The target is a type II toxin-antitoxin system mRNA interferase toxin of the RelE/StbE family, from an Omnitrophica bacterium.

Target sequence: MSYILLRAFVKKFDSYRAIEQKTIVEVIDDIKKYFETNQASHGLRIKKLFGKIYEARINIHLRIAFFRNKDVVKFFCLGNHSDIQRCLKSFRKLLK

Starting nanobody, numbered sequentially along its chain: EVQLVESGGGLVQAGGSLRLSCVASGITVSSYSLAWYRQPPGNERDWVATIHRFGADYADSVKGRFTVSRDNAKNTLYLQMNSLEPEDTATYYCWDYDSKIWGQGTLVTVSS

Computed backbone of the complex, before any changes:
Amino acid sequence: MSYILLRAFVKKFDSYRAIEQKTIVEVIDDIKKYFETNQASHGLRIKKLFGKIYEARINIHLRIAFFRNKDVVKFFCLGNHSDIQRCLKSFRKLLK
Amino acid sequence: EVQLVESGGGLVQAGGSLRLSCVASGITVSSYSLAWYRQPPGNERDWVATIHRFGADYADSVKGRFTVSRDNAKNTLYLQMNSLEPEDTATYYCWDYDSKIWGQGTLVTVSS
Repeated sequence: MSYILLRAFVKKFDSYRAIEQKTIVEVIDDIKKYFETNQASHGLRIKKLFGKIYEARINIHLRIAFFRNKDVVKFFCLGNHSDIQRCLKSFRKLLK
Repeated sequence: EVQLVESGGGLVQAGGSLRLSCVASGITVSSYSLAWYRQPPGNERDWVATIHRFGADYADSVKGRFTVSRDNAKNTLYLQMNSLEPEDTATYYCWDYDSKIWGQGTLVTVSS
């Protein structure tokens, strides 16, 4: 499995405080375990948005959007619902 | 403009070691997800390793033998290749996932 953190995701991640960063990393680790073991940890909430694009909810204000194709997972957006919607528009061009 | 320049390839005996370098410009290796790919003669490019903000991932065929790393001061990505096998013979490429830029490649030949 190759896990990629696109630049936009990393920039957004770096803008959060350390406590939020710790929670984001924990959810990323849970997502990685899920794909490697096919076993979801307790409380992990992943939904398919469309195509090969998924969302994991961290809390009511914070979500991760990622792309999965075979052995590749790309984390491309991080933020609230509005942030995710803006990213989805921009990321569609980057996928081409 | 993003540029990636690989070096360090050559001829090496099976069981030997080699370190490849990928010097980057136009991006900072500390902030990007970068990868090594390889193309064996007459075949498609295969993923070898990825380095990202939180660590590194490896293809099963190279786990325990290859190590990817970076030197942020030199803006350089490395691939340390140990216990080389003839099947490791390929042109090795550096890849940036954000810019979608390949380097020109460096040839590694492993003789039996």

All structures and effects on binding described here are computed predictions, not laboratory measurements.

The first mutant combines Ser31→Arg in CDR1, Arg53→Lys in CDR2 and Ser99→Asn in CDR3. Ser31 grazes the target's Arg7 and Val10, Arg53 meets its Val10 and forms a salt bridge with its Asp14, and Ser99 has no stable contact. The model suggests that these substitutions may render the binder more potent, and all three enter the baseline. Lys53 keeps the salt bridge and now leans on the target's Phe13, Arg31 sits near the like charge of its Arg7, and Asn99 remains unengaged. These contacts do not clearly explain the gain.

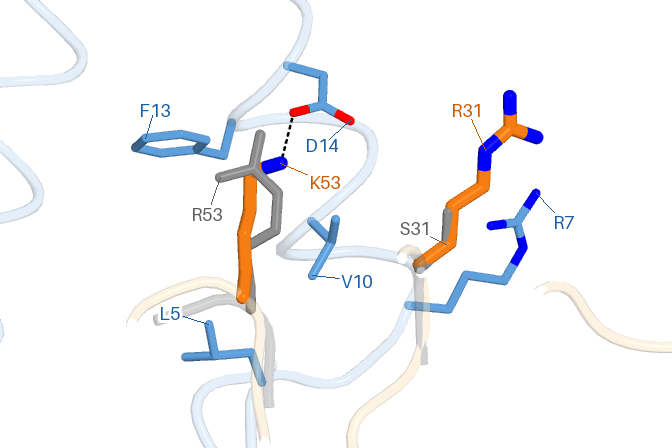
Arg53→Lys and Ser31→Arg near the target's Arg7, Val10, Phe13 and Asp14, with old side chains gray, new ones orange and target residues blue. Throughout, dashed lines are the polar contacts of just the one model drawn; the description keeps to bonds found in a majority of the models.

Next come Lys53→Pro, at that salt bridge, and Phe54→Leu, whose ring lies against the target's Leu5, Phe13, Val25 and Ile28. By the model's reckoning, this mutant is a stronger binder, and it becomes the baseline. Pro53 gives up the salt bridge for contact with the target's Leu5 and Val10, Leu54 keeps the ring's partners except Ile28, and Arg31 settles against Val10. Compact nonpolar side chains may suit this hydrophobic patch, though neither substitution can be credited alone.

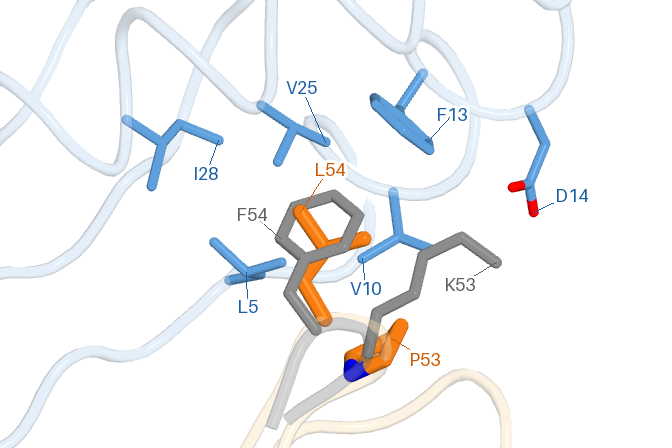
Phe54→Leu and Lys53→Pro with the target's Leu5, Val10, Phe13 and Val25.

His52→Leu, Pro53→Met and Asp57→Asn all alter CDR2. His52 touches the target's Leu5, Pro53 its Leu5 and Val10, and Asp57 its Ser2 and Tyr3, with a hydrogen bond to the Tyr3 backbone. Within the binder, these changes sharply decrease predicted affinity. No reliable complex emerges, so the cause is uncertain.

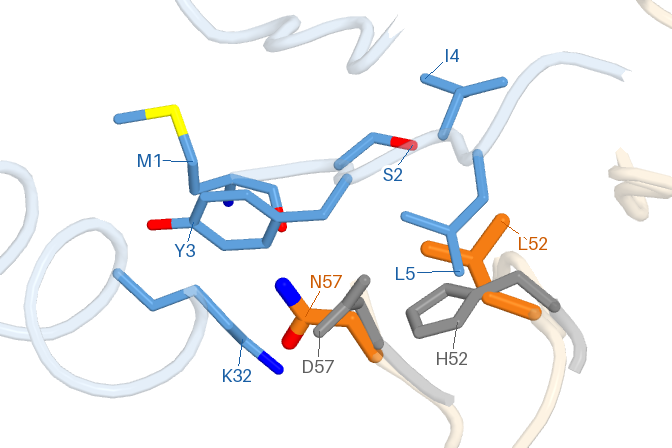
Asp57→Asn and His52→Leu overlaid on the baseline pose, near the target's Ser2, Tyr3 and Leu5.

Ser33→Thr is paired with Asp98→Tyr. Ser33, in CDR1, touches the target's Ile4 and hydrogen-bonds to its Leu5 backbone. Asp98, in CDR3, lies against the target's Leu6 and Arg7 and bonds to the Arg7 backbone. The pair is predicted to render the binder far less potent. Its placement is uncertain, but added bulk could obstruct either backbone bond.

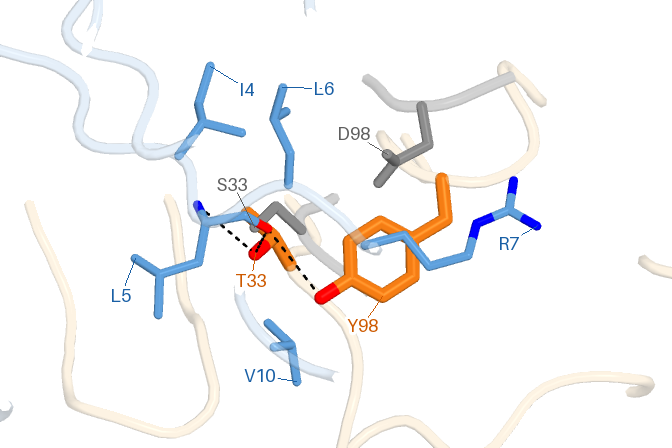
Asp98→Tyr and Ser33→Thr with the target's Ile4, Leu5, Leu6 and Arg7.

Ser33→Gly revisits the first of those bonds, alongside Leu54→Ile at the target's Leu5, Phe13 and Val25. The model rates this mutant a much weaker binder than the baseline and cannot place it reliably. Glycine has no hydroxyl and isoleucine branches nearer the backbone, and either difference might matter.

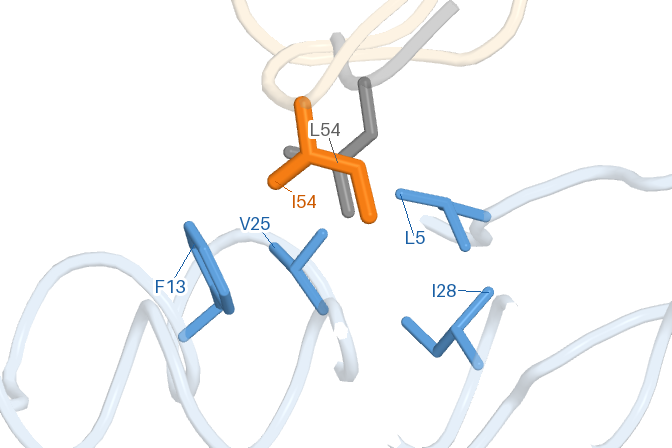
Leu54→Ile beside the target's Leu5, Phe13, Val25 and Ile28.

Asp57→Glu and Asp98→Ser replace the residues bonded to the target's backbone at Tyr3 and Arg7, while Lys100→Tyr replaces one that only brushes its Leu94. Together they greatly reduce computed affinity, leaving no dependable pose. A longer acid and a short hydroxyl may not reproduce the aspartates' bonding geometry.

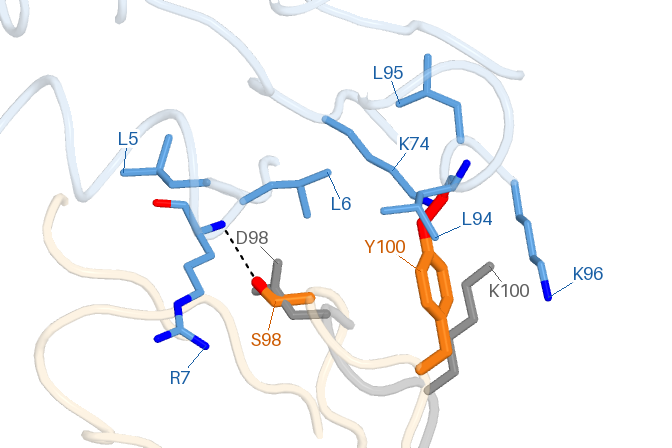
Lys100→Tyr and Asp98→Ser near the target's Leu6, Arg7 and Leu94.

Another mutant carries Arg31→Leu, His52→Ile and Asp57→Ser. In the current baseline, Arg31 makes a backbone hydrogen bond with the target's Arg7, touches its Val10 and forms a salt bridge with its Asp14. His52 and Asp57 meet the target's Leu5 and Ser2–Tyr3, respectively. The prediction is a far less potent binder, with no settled position. Leucine cannot form the salt bridge, which is one possible cause among several.

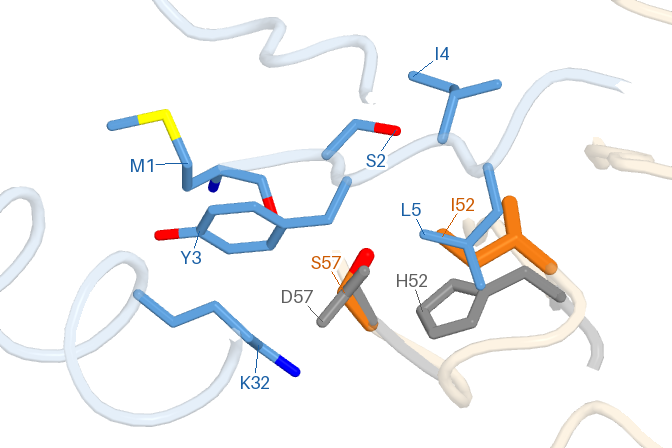
Asp57→Ser and His52→Ile overlaid on the baseline pose, near the target's Ser2, Tyr3 and Leu5.

Thr50→Arg changes only a CDR2 residue that hydrogen-bonds to the target's Ser2. By the model's reckoning, this mutant binds much more weakly. There is no trustworthy structure to inspect, but a long, charged side chain probably fits poorly where a small hydroxyl meets the target's strand.

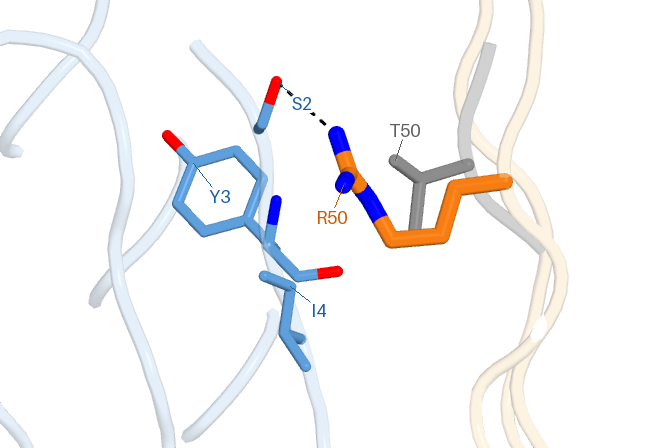
Thr50→Arg beside the target's Ser2, Tyr3 and Ile4.

His52→Asn replaces the ring resting on the target's Leu5. This change increases the binder's predicted affinity and is carried into the baseline. Asn52 keeps the Leu5 contact and adds a hydrogen bond to the target's Tyr3 backbone. Its small amide can both donate and accept hydrogen bonds, and likely has the reach to engage the strand's edge.

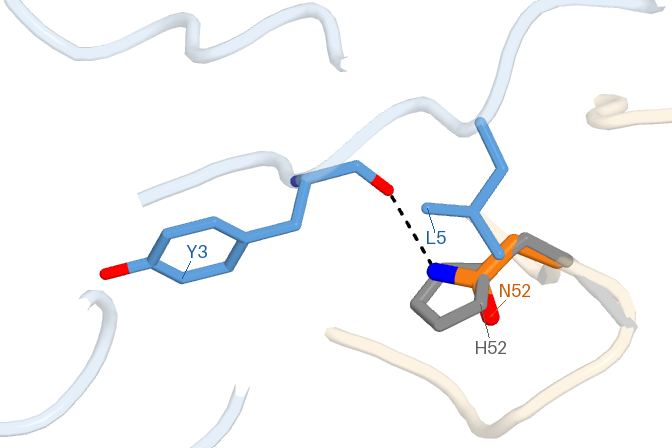
His52→Asn with the target's Tyr3 and Leu5.

Pro53→Thr exchanges the neighboring ring, which lies on the target's Leu5 and Val10. In the model, it renders the binder far less potent. Thr53 retains only Val10, while Arg31 loses both its Val10 contact and its backbone bond with the target's Arg7. Proline's shape may therefore help seat CDR1 as well as CDR2 in this baseline.

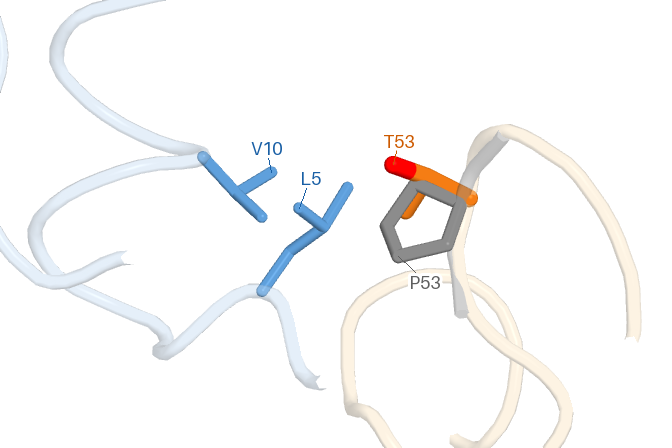
Pro53→Thr with the target's Leu5 and Val10.

Asn52→Asp and Asp98→Ser alter residues bonded to the target's backbone at Tyr3 and Arg7. The mutant is computed to be a much weaker binder, with an unresolved pose. Aspartate lacks asparagine's side-chain hydrogen donor and serine lacks aspartate's charge, so either bond could suffer.

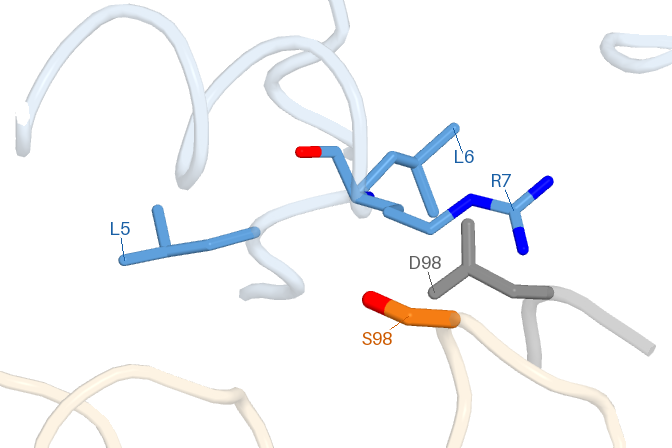
Asp98→Ser beside the target's Leu5, Leu6 and Arg7.

Arg31→Leu recurs with Leu54→Phe and Lys100→Asp. Arg31 engages the target's Arg7, Val10 and Asp14, Leu54 its hydrophobic patch, and Lys100 skims its Leu95 and Lys96. These changes lower predicted affinity steeply, and no credible complex forms. Phe54 was accommodated earlier, so the lost salt bridge is a plausible but untested explanation.

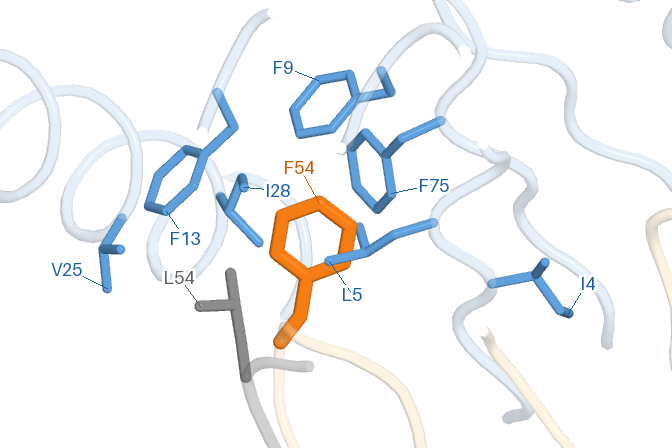
Leu54→Phe overlaid on the baseline pose, among the target's Leu5, Phe13, Val25 and Ile28.

The next substitutions are Tyr32→Thr, Ser33→Leu and Asp57→Leu. Tyr32, in CDR1, rests against the target's Arg7, while Ser33 and Asp57 bond to its backbone at Leu5 and Tyr3. The trio is expected to leave the binder far less potent. Its pose is unclear, but neither leucine side chain can hydrogen-bond.

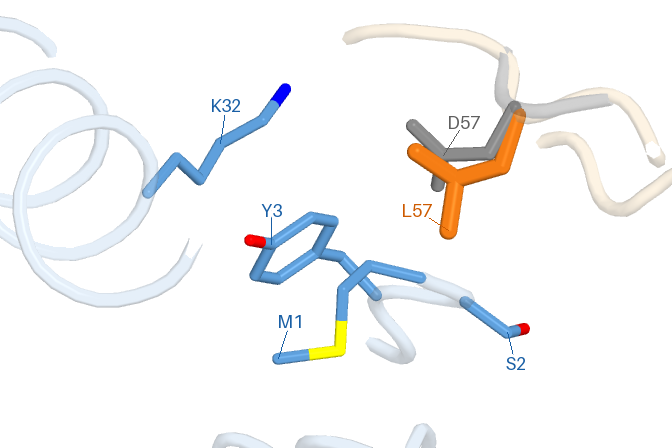
Asp57→Leu overlaid on the baseline pose, near the target's Met1, Ser2 and Tyr3.

Leu54→Ile, at the hydrophobic patch, now joins Tyr97→Val and Asp98→Met in CDR3. Tyr97 covers the target's Ile4, and Asp98 holds its Leu6–Arg7 segment. The model judges this a much weaker binder and finds no firm placement. Less cover for Ile4 and the loss of a carboxylate could both contribute.

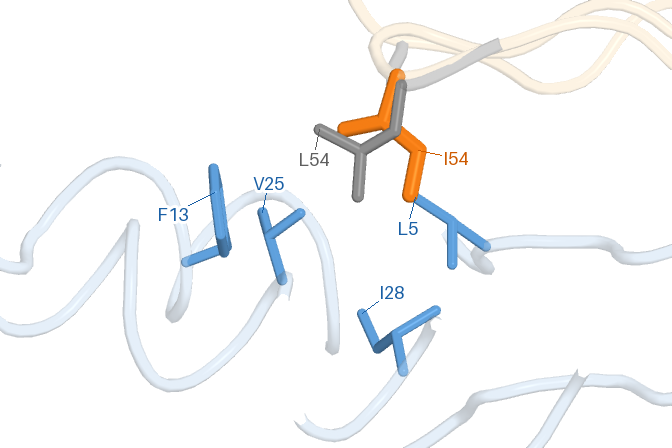
Leu54→Ile overlaid on the baseline pose, near the target's Leu5, Phe13 and Val25.

Asp57→His singles out the acid that touches the target's Ser2 and Tyr3. The change greatly decreases modelled affinity. The binder adopts a different pose, with His57 against the target's Val10, suggesting that the aspartate's bond to the Tyr3 backbone helps fix its orientation.

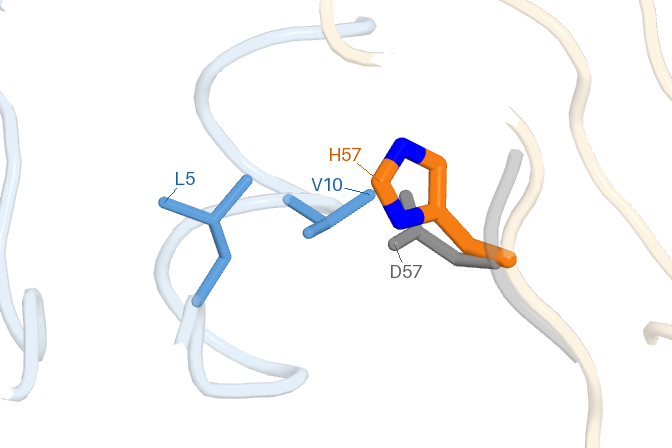
Asp57→His near the target's Leu5 and Val10, with the old binder overlaid on the new pose.

Tyr32→Glu and Pro53→Asn replace rings lying on the target's Arg7 and on its Leu5 and Val10, respectively. The predicted result is a far less potent binder without a convincing pose. Any attraction between glutamate and Arg7 apparently fails to offset the combined changes in packing.

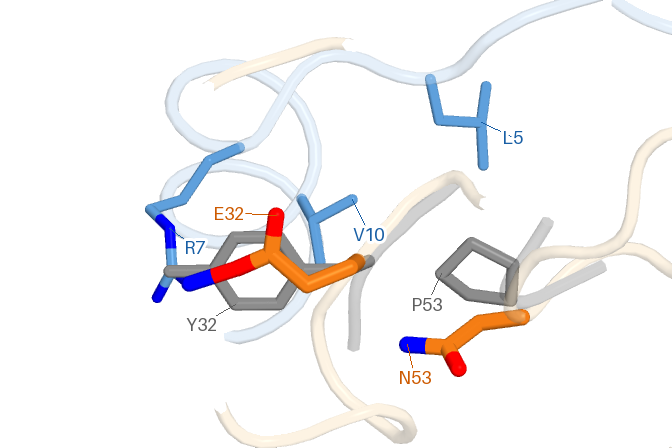
Pro53→Asn and Tyr32→Glu with the target's Leu5, Arg7 and Val10.

Ser33→Asp, Leu54→Tyr and Asp57→Asn span the bond to the target's Leu5 backbone, its hydrophobic patch and the bond to its Tyr3 backbone. By the model's reckoning, the mutant binds far more weakly. No reliable structure apportions the loss, though burying a new charge or hydroxyl could be costly.

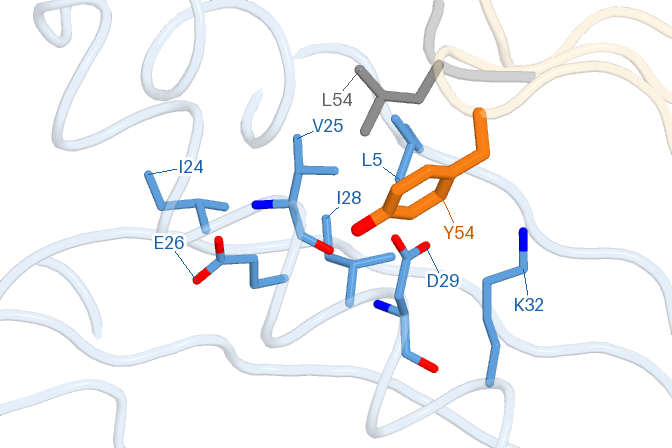
Leu54→Tyr overlaid on the baseline pose, near the target's Leu5, Val25 and Ile28.

Tyr32→Trp and Asp98→Thr alter two of the binder's contacts with the target's Arg7, and Thr50→Arg its bond to Ser2. Computed affinity falls sharply, and the pose is undetermined. Thr50→Arg was very damaging alone, so this says little about the other two.

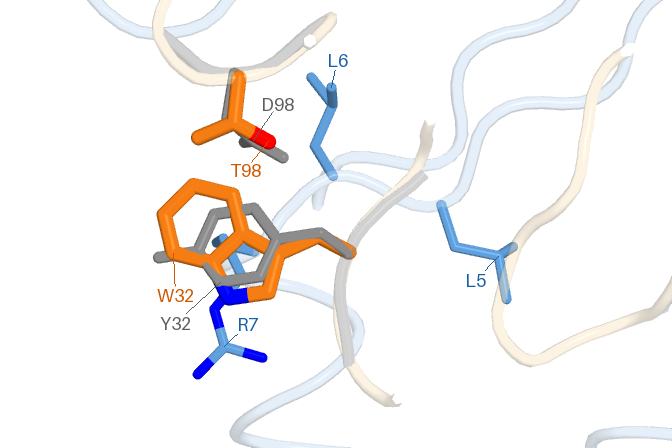
Asp98→Thr and Tyr32→Trp overlaid on the baseline pose, near the target's Leu6 and Arg7.

Asp57→Leu is tested by itself at the target's Ser2 and Tyr3. It is predicted to render the binder far less potent, and no dependable complex appears. Leucine has roughly aspartate's shape without its polarity, which points to the hydrogen bond or charge as what matters here.

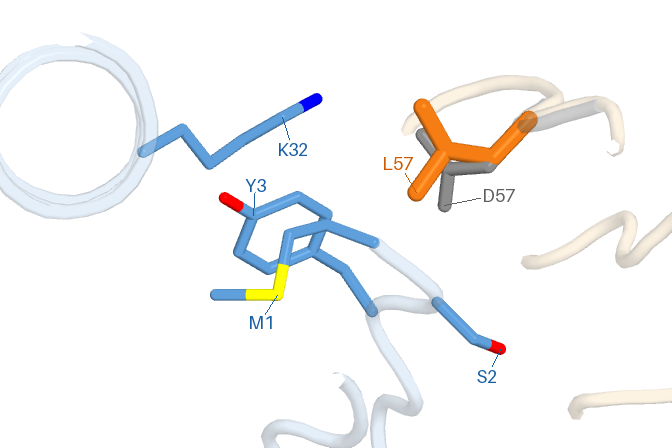
Asp57→Leu overlaid on the baseline pose, beside the target's Met1, Ser2, Tyr3 and Lys32.

The best design overall carries Ser31→Arg, His52→Asn, Arg53→Pro, Phe54→Leu and Ser99→Asn. Its interface is confidently modelled, and it is predicted to bind far better than the starting nanobody.

Final sequence: EVQLVESGGGLVQAGGSLRLSCVASGITVSRYSLAWYRQPPGNERDWVATINPLGADYADSVKGRFTVSRDNAKNTLYLQMNSLEPEDTATYYCWDYDNKIWGQGTLVTVSS

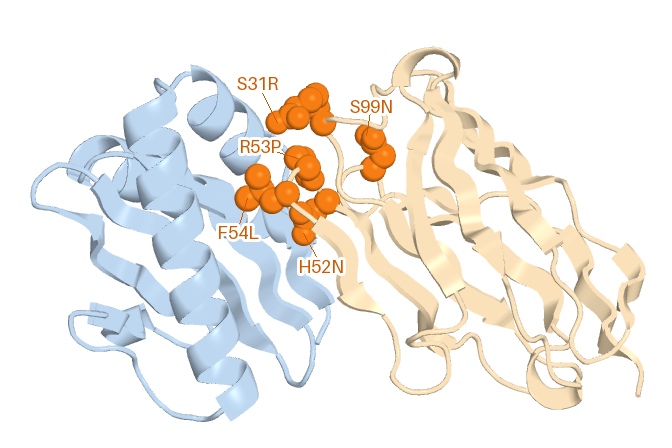
The whole final complex, with the target pale blue, the binder pale orange and side chains that differ from the start as orange spheres.

The predictions favor a binder that lines the target's N-terminal stretch, from Ser2 to Arg7, with short polar side chains. The binder's Thr50 bonds to the target's Ser2, Asn52 and Asp57 to its Tyr3 backbone, Ser33 to its Leu5 backbone and Asp98 to its Arg7 backbone. Compact nonpolar residues, Pro53 and Leu54, suit the target's patch of Leu5, Val10, Phe13 and Val25. Around these, the binder's Tyr32, Trp47 and Tyr97 cover the target's Arg7, Ser2 and Ile4, and Arg31 supplies a positive charge for its Asp14.

Single substitutions give the firmest guidance: the predictions favor asparagine over histidine at binder position 52, and disfavor arginine at 50, threonine at 53, and histidine or leucine at 57. Ser33 and Asp98 also appear worth preserving, since every mutant altering them is predicted to bind far worse, although neither is ever changed alone.